User: The target is a late embryogenesis abundant protein LEA-2 subgroup domain-containing protein from unclassified Flavobacteriales.

Target sequence: MRTLKNTIVLLSIFSLFGCMEYKEVELVEVKQVAVRVFSMKEIRLVVYMQIHNPNSYKIAITEADMELFVKGKKIGNAKLDNIIVLPKNSNEVYEALVFTPMNEMQTNAIPIILSVIGQPTVPVHVKGYVKGKVKGVAKKIPVEFTDNVRLKR

Starting minibinder: MEEEYKLNLKGKDPREAFAITLLALFIMFAILKIAEENNDDDDEDDEEYFQKVFKKAVKLVAKLFGIEFSQ

Structure prediction before any mutation:
Amino acid sequence: MRTLKNTIVLLSIFSLFGCMEYKEVELVEVKQVAVRVFSMKEIRLVVYMQIHNPNSYKIAITEADMELFVKGKKIGNAKLDNIIVLPKNSNEVYEALVFTPMNEMQTNAIPIILSVIGQPTVPVHVKGYVKGKVKGVAKKIPVEFTDNVRLKR
Amino acid sequence: MEEEYKLNLKGKDPREAFAITLLALFIMFAILKIAEENNDDDDEDDEEYFQKVFKKAVKLVAKLFGIEFSQ
């Protein structure tokens, strides 16, 4: 137990953060995806995404790792390769450098991912996390959703 | 570095666009892996072969999702 002075200071700081508690960072739009590297060792994408930081403090996205599942089967992981700094109260477009190493996708996943071709919809499950840093304190935020992606109009 | 082709996802639901991004990544990865395995005719991994594979992969992905691409 800290002294009463230290306790009061900590409670005041936590109360201030409690009043300014985390407001959910929002993915507003994915605008474009560009292929930056296409090689035998890796594929790297630049993803242009609009992100809204409704918080009154800066957030640094330092890590992200997303697993893709198609038809209930794990296909592979996509990872963030840069730091994205979201200024306080910002709603701007950022470049996310996304990659997966050539050895990440197992041979058994190839037929599954290719089975998408020719289907009207594909059930997709995304599971992973984003690591955000505020004033040197890191927080891992889970991301999980499903979607039925429509192919070909 | 090949930055010539951009897939336009503007106006799509963010979850769907994110899922399309991941699907596109792994479809291109699968195509590349198959091309690597089928490049077994004594040719070295030459840039021309994989450039052709790249162009086909991007065009396939764009067609598959009904999205345009630009340079």

The structures and binding effects here are model predictions, so experiments might show something different.

What happens when the binder gets K to I at position 33 and F to A at position 54?

Model: This mutant is predicted to boost binding and becomes the incumbent, the design that further swaps build on. In the binder's first helix, I33 meets target M102 and I110 as lysine did, and plausibly suits these nonpolar neighbours better. In the second helix, the smaller A54 keeps target F38 but loses V35. Neither swap can be credited alone.

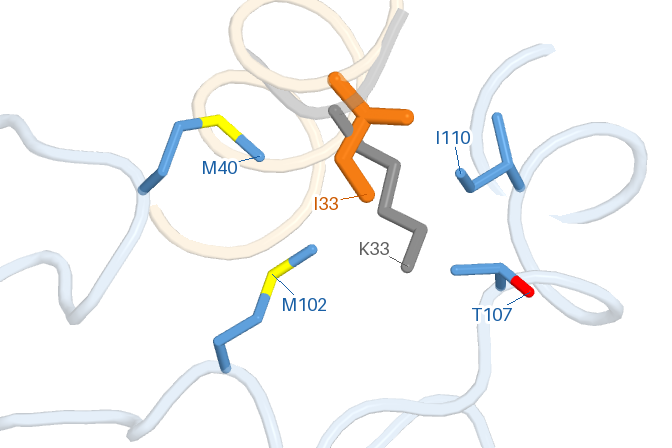
K to I at position 33, with the old side chain gray, the new one orange, and target M40, M102, T107 and I110 blue. Dashes in these pictures mark polar contacts in a single prediction; the text counts only contacts that most of the models share.

User: What about F to V at position 29 with L to E at position 64?

Model: The pair is predicted to diminish binding, so the incumbent stays. The shorter V29 retains target I43, M102 and M105 but loses T100. E64 adds a hydrogen bond to the backbone of target G118, yet places a charge against nonpolar I117, which may be costly.

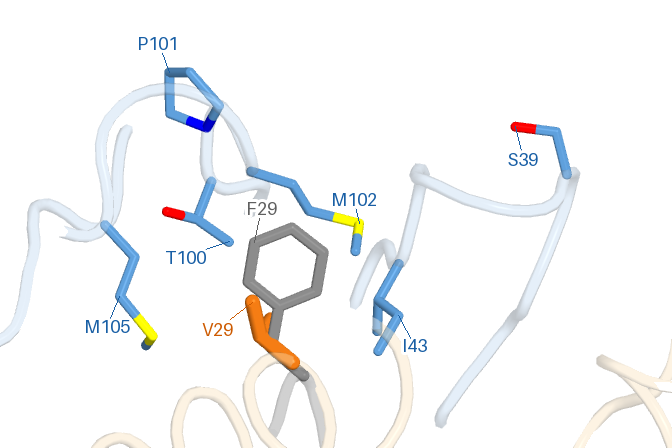
F to V at position 29, with target I43, T100, M102 and M105.

User: And R to M at position 15 with M to S at position 28?

Model: These swaps are predicted to diminish binding sharply and are dropped. In the incumbent's first helix, R15 lies against target F145 and M28 against target V35. Small, polar serine may cover that surface poorly, but the mutant cannot be placed reliably on the target, so the cause is unclear.

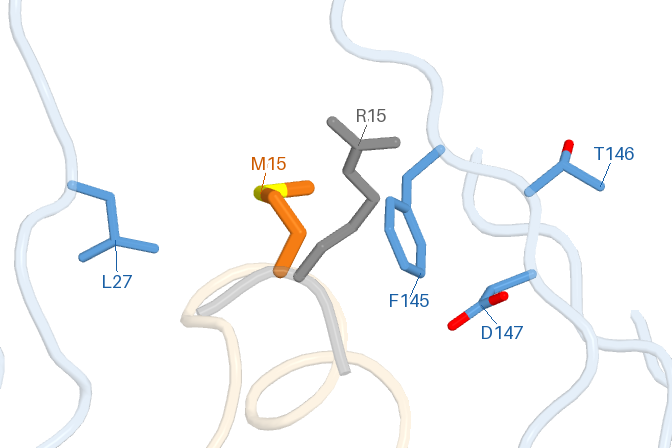
R to M at position 15, near target L27, F145 and D147.

User: How does A to V at position 17 fare with F to M at position 65?

Model: Binding is predicted to diminish greatly, and neither swap is kept. Beforehand, A17 sits against target V30, and F65 against target V149 and L151. Valine might crowd its site, or methionine might replace the ring poorly, but there is no trustworthy bound structure to check.

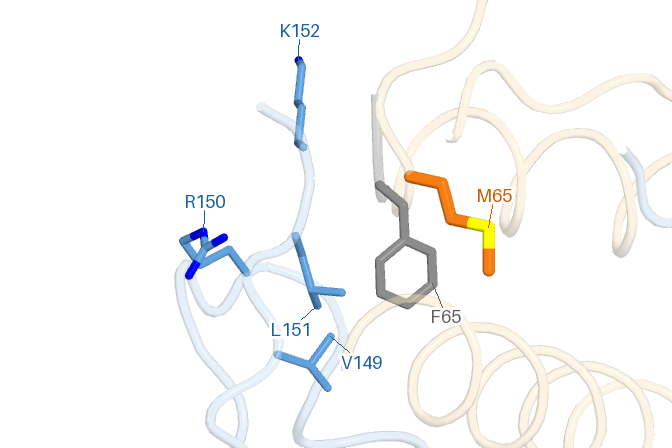
F to M at position 65, beside target V149, R150, L151 and K152.

User: What comes of E to Y at position 16 and K to H at position 63?

Model: Together they are predicted to diminish binding steeply, leaving the incumbent in place. Y16 reaches target V149 and hydrogen bonds to the R150 backbone, where glutamate made little contact. H63, like lysine, only grazes target K152. Binder I20, L23 and F26 lose nonpolar contacts, suggesting that the bulky tyrosine may unsettle the helix.

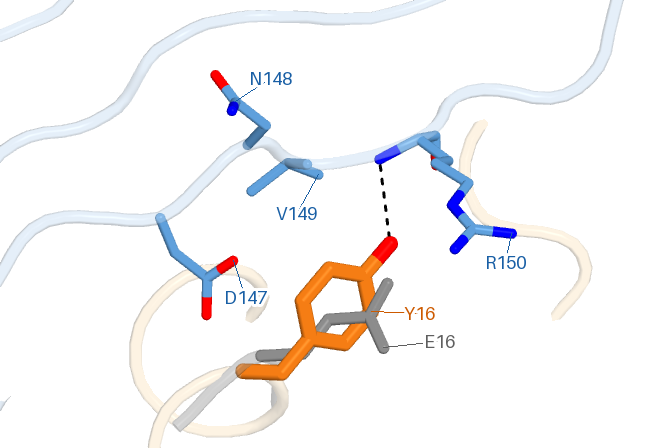
E to Y at position 16, with target D147, N148, V149 and R150.

User: Suppose the swaps are A to G at position 30 and A to L at position 54?

Model: Predicted binding is essentially unchanged, so both alanines stay. With no side chain, G30 loosens the contact with target L114, while L54 reaches target V35 as well as F38. The effects may offset each other, or both may be small.

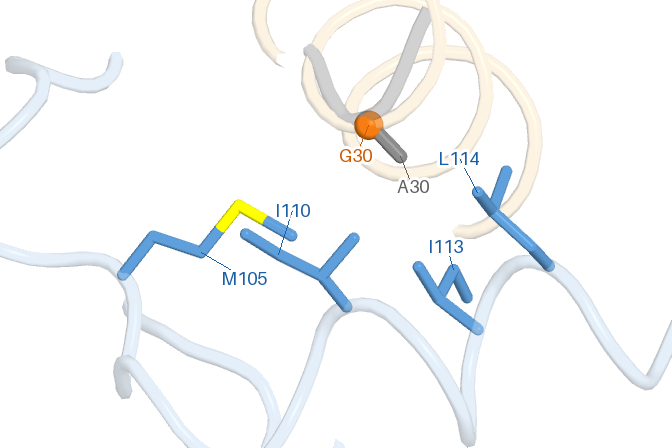
A to G at position 30, among target M105, I110, I113 and L114.

User: What do K to Q at position 10 and G to Y at position 11 do?

Model: They are predicted to diminish binding and are set aside. In this binder loop, the K10 backbone hydrogen bonds to target K31 and the G11 backbone to target E29. Both bonds disappear, and Y11 merely brushes target R150 and K152. Glycine may allow a turn that tyrosine cannot easily adopt.

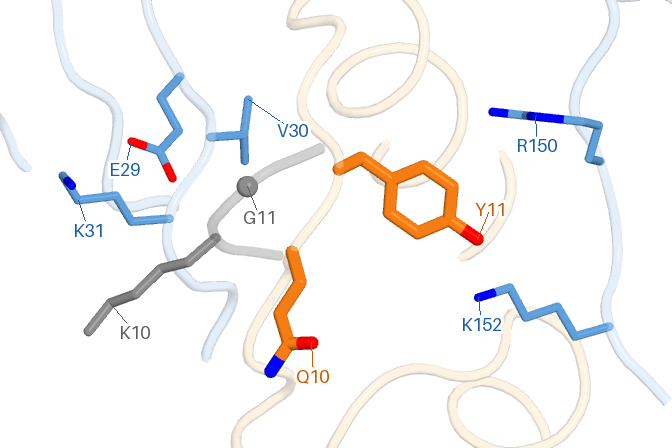
K to Q at position 10 and G to Y at position 11, with target E29, K31, R150 and K152.

User: How about L to I at position 7 plus F to Q at position 18?

Model: This mutant is predicted to diminish binding substantially, and the incumbent holds. In the binder's strand, I7 preserves the backbone hydrogen bond to target V33. Q18 still meets target L27 and F145 but loses M66. A polar amide replacing a ring in this oily patch seems the likelier problem.

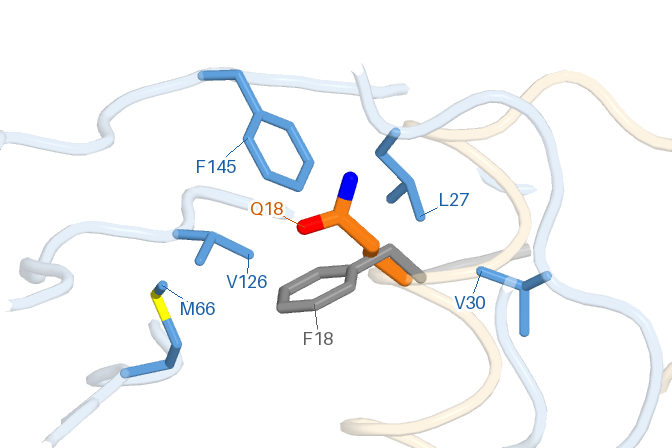
F to Q at position 18, among target L27, M66, V126 and F145.

User: And N to W at position 8 with L to T at position 32?

Model: Binding is predicted to diminish markedly, so neither carries forward. W8 gains contact with target Q32. However, L32 nestled among target F38, S39, M40 and I43, whereas T32 only skims F38. The shorter, more polar threonine probably leaves that patch underfilled.

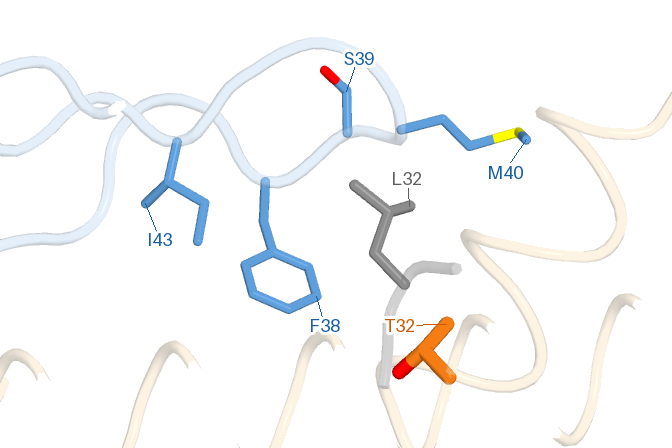
L to T at position 32, facing target F38, S39, M40 and I43.

User: What follows from K to E at position 10 and A to L at position 54?

Model: The prediction shows little change in binding, and the incumbent remains. E10 keeps its contact and backbone hydrogen bond with target K31, consistent with a backbone interaction that tolerates either charge. L54 again adds target V35 without evident benefit.

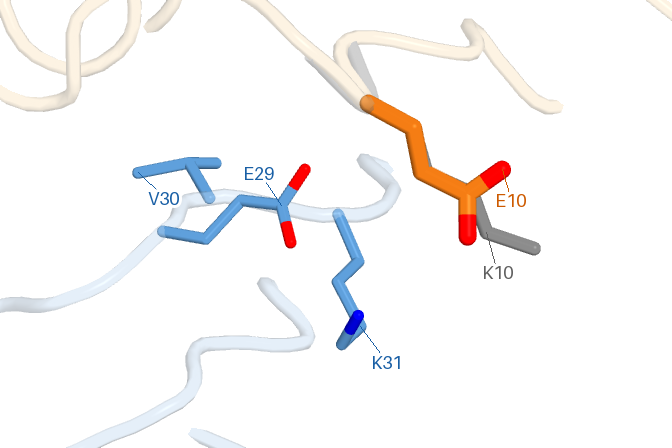
K to E at position 10, alongside target E29, V30 and K31.

User: What about L to A at position 7 and L to G at position 25?

Model: These swaps are predicted to diminish binding severely and are discarded. A7 retains the backbone bond to target V33. L25 rested on target I43, L45 and T100, but G25 hardly reaches even I43. Glycine probably leaves a cavity and may also weaken the helix.

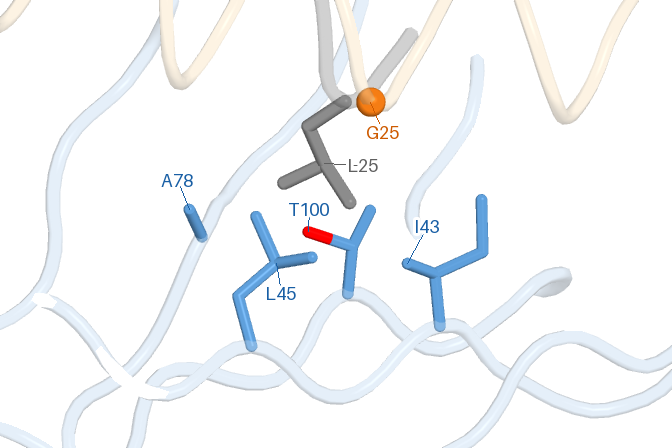
L to G at position 25, with target I43, L45, A78 and T100.

User: How do A to I at position 30 and L to Y at position 32 compare?

Model: They leave predicted binding about level and are not adopted. I30 trades target L114 for M105, I110 and I113, while binder F26 and I27 lose their hold on I113. Y32 keeps leucine's partners and hydrogen bonds to the backbone of target M40. Position 32 thus seems to accept another large side chain.

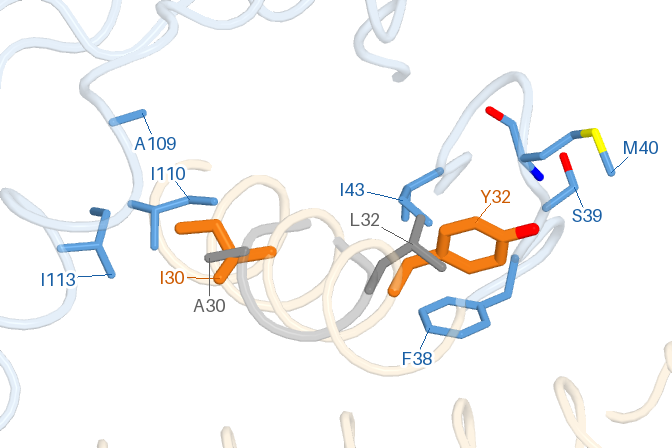
L to Y at position 32 and A to I at position 30, with target F38, M40, I43, I110 and I113.

User: What happens with F to L at position 26 and F to Y at position 65?

Model: The combination is predicted to diminish binding sharply, so both phenylalanines stay. L26 keeps target L68, I75 and G76 but loses N77, T100, M105 and I113, which the broader ring reached. Y65 still meets target V149 and L151, though it brings a hydroxyl to a nonpolar site. Either swap could be responsible.

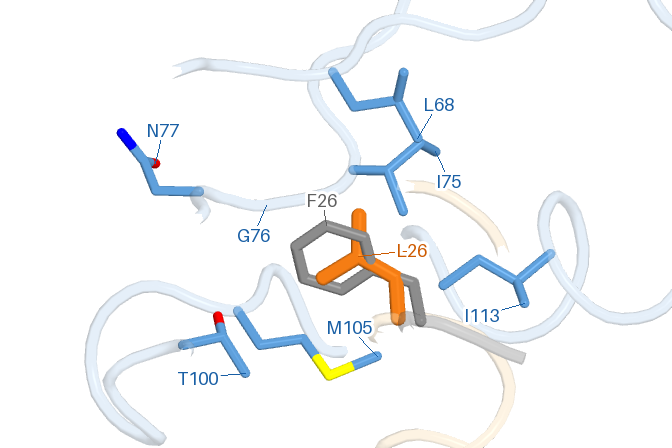
F to L at position 26, among target L68, I75, N77, T100, M105 and I113.

User: And E to H at position 4 with V to A at position 53?

Model: Binding is predicted to diminish, and the incumbent stands. Near the binder's N terminus, H4 leans on target R36, which glutamate only grazed. In the second helix, A53 loses valine's contact with target F38. Uncovering that ring, or removing a negative charge near the arginine, could explain the result.

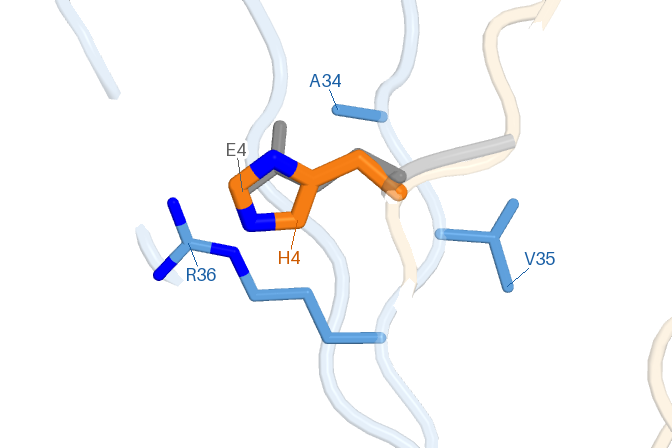
E to H at position 4, next to target A34, V35 and R36.

User: What do A to L at position 19 and L to I at position 25 give?

Model: They are predicted to boost binding, making this mutant the new incumbent. A19 scarcely reached the target, whereas L19 settles against its V124, V126, F145, D147 and V149. I25 keeps target I43, L45 and T100 and adds F99. Elsewhere, binder E3 gains a salt bridge with target R36, while binder L22 and L23 lose some contacts. Fuller nonpolar packing is a plausible cause, though neither swap is tested alone.

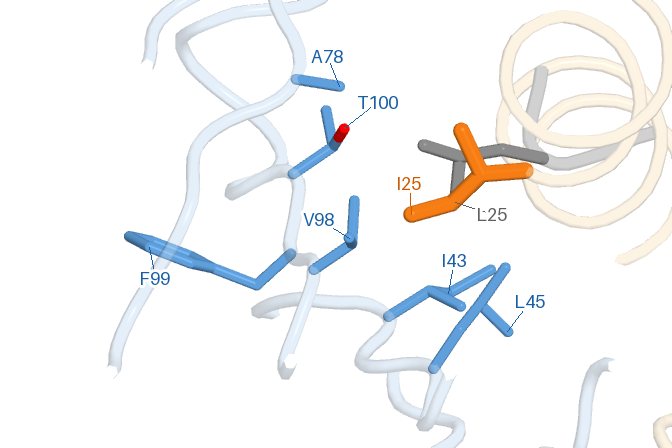
L to I at position 25, with target I43, L45, F99 and T100.

User: How about E to Q at position 16 with F to G at position 29?

Model: Binding is predicted to hold roughly steady, so the incumbent stays. Q16 loses the salt bridge to target R150 but hydrogen bonds to the backbones of N148 and R150. G29 gives up the ring's broad contact, only brushing target I43, M102 and M105. The contacts do not explain why so large a loss is tolerated.

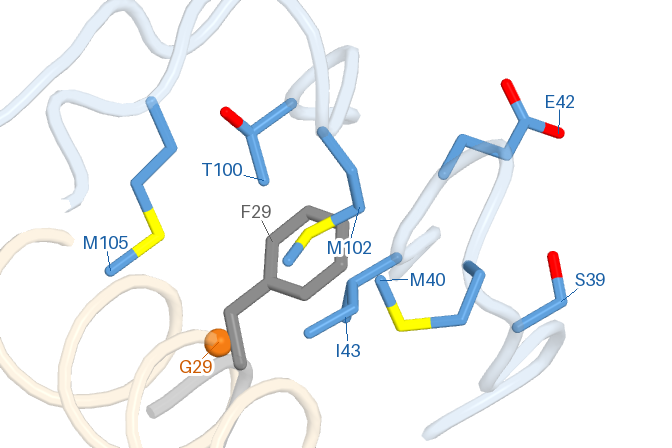
F to G at position 29, with target M40, I43, T100, M102 and M105.

User: What about A to L at position 54 together with F to Y at position 65?

Model: This pair is predicted to diminish binding greatly and is not kept. L54 adds target V35, and Y65 retains target V149 and L151. Since L54 appeared in neutral mutants of the previous incumbent, suspicion falls on tyrosine. Burying its hydroxyl may be costly, although its contacts show no obvious defect.

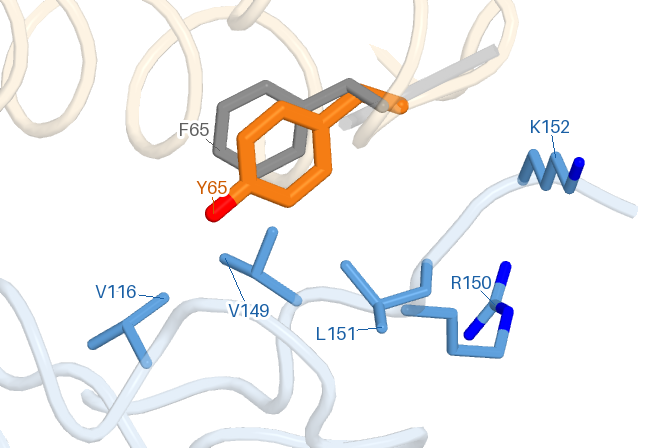
F to Y at position 65, near target V116, V149 and L151.

User: And K to R at position 6 with F to Q at position 50?

Model: No appreciable shift in binding is predicted, and the incumbent remains. R6 keeps target Q32 and A34 and adds a hydrogen bond to Q32. In the second helix, Q50 loses the ring's contact with target M40. A small gain may balance a small loss.

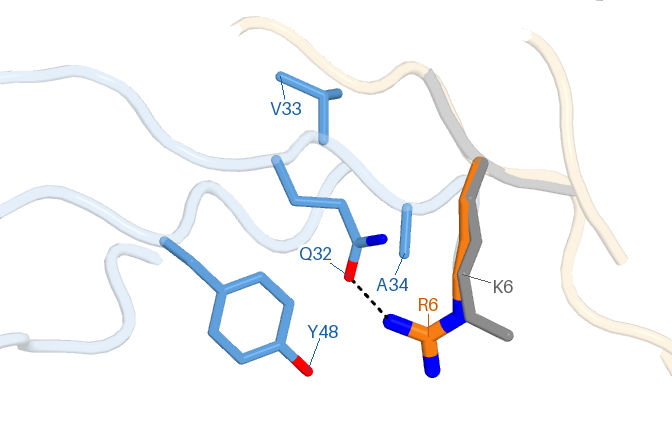
K to R at position 6, beside target Q32, V33, A34 and Y48.

User: What does F to Q at position 50 do alongside Q to D at position 51?

Model: Predicted binding stays much the same, so neither is adopted. Q50 only skims target F38, S39 and M40, and position 51 has no lasting target contact before or after. With glutamine tolerated in both pairings, the binder's F50 ring appears dispensable.

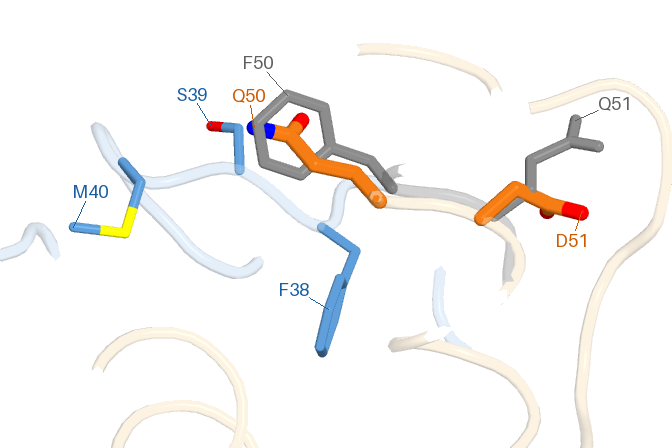
F to Q at position 50 and Q to D at position 51, with target F38, S39 and M40.

User: Which design is best overall?

Model: The incumbent, carrying A to L at position 19, L to I at position 25, K to I at position 33 and F to A at position 54. Together these are predicted to boost binding greatly over the start, with a confidently modelled interface.

Final sequence: MEEEYKLNLKGKDPREAFLITLLAIFIMFAILIIAEENNDDDDEDDEEYFQKVAKKAVKLVAKLFGIEFSQ

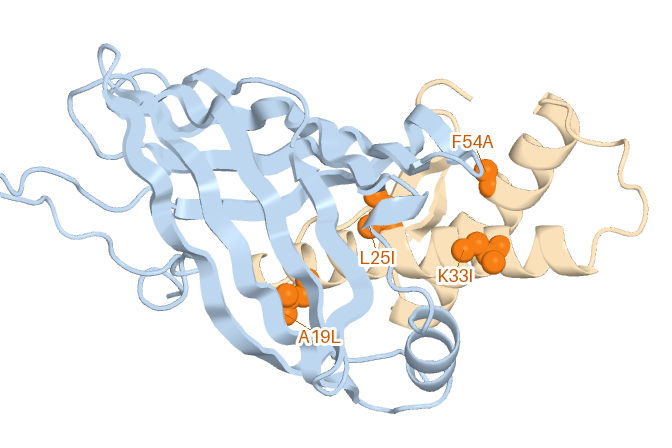
The whole final complex, with the target pale blue, the binder pale orange and side chains that differ from the start as orange spheres.

User: What does this target want from a binder?

Model: The predictions favor a helix with a well-filled nonpolar face, though paired swaps make each position's role an inference. That means binder F18 and L19 near target V126 and F145, I25 against target I43 and L45, and F26 spanning target L68 and M105. They also favor a large side chain at position 32 beside target F38, and a nonpolar one at 33 by target M102 and I110.

Outside that helix, the favored design keeps backbone hydrogen bonds from binder positions 7 and 9 to 11 to the target strand running from E29 to V33. It also keeps G11 in the loop, V53 on target F38, and F65 on target V149 and L151. Binder positions 30, 50 and 54 look more permissive, and the evidence at 29 is mixed.

The predictions argue against polar replacements at 18 and 65, glycine at 25, a smaller side chain at 26 or 32, and a bulky ring at 11 or 16. An added contact or hydrogen bond does not by itself ensure a predicted boost in binding.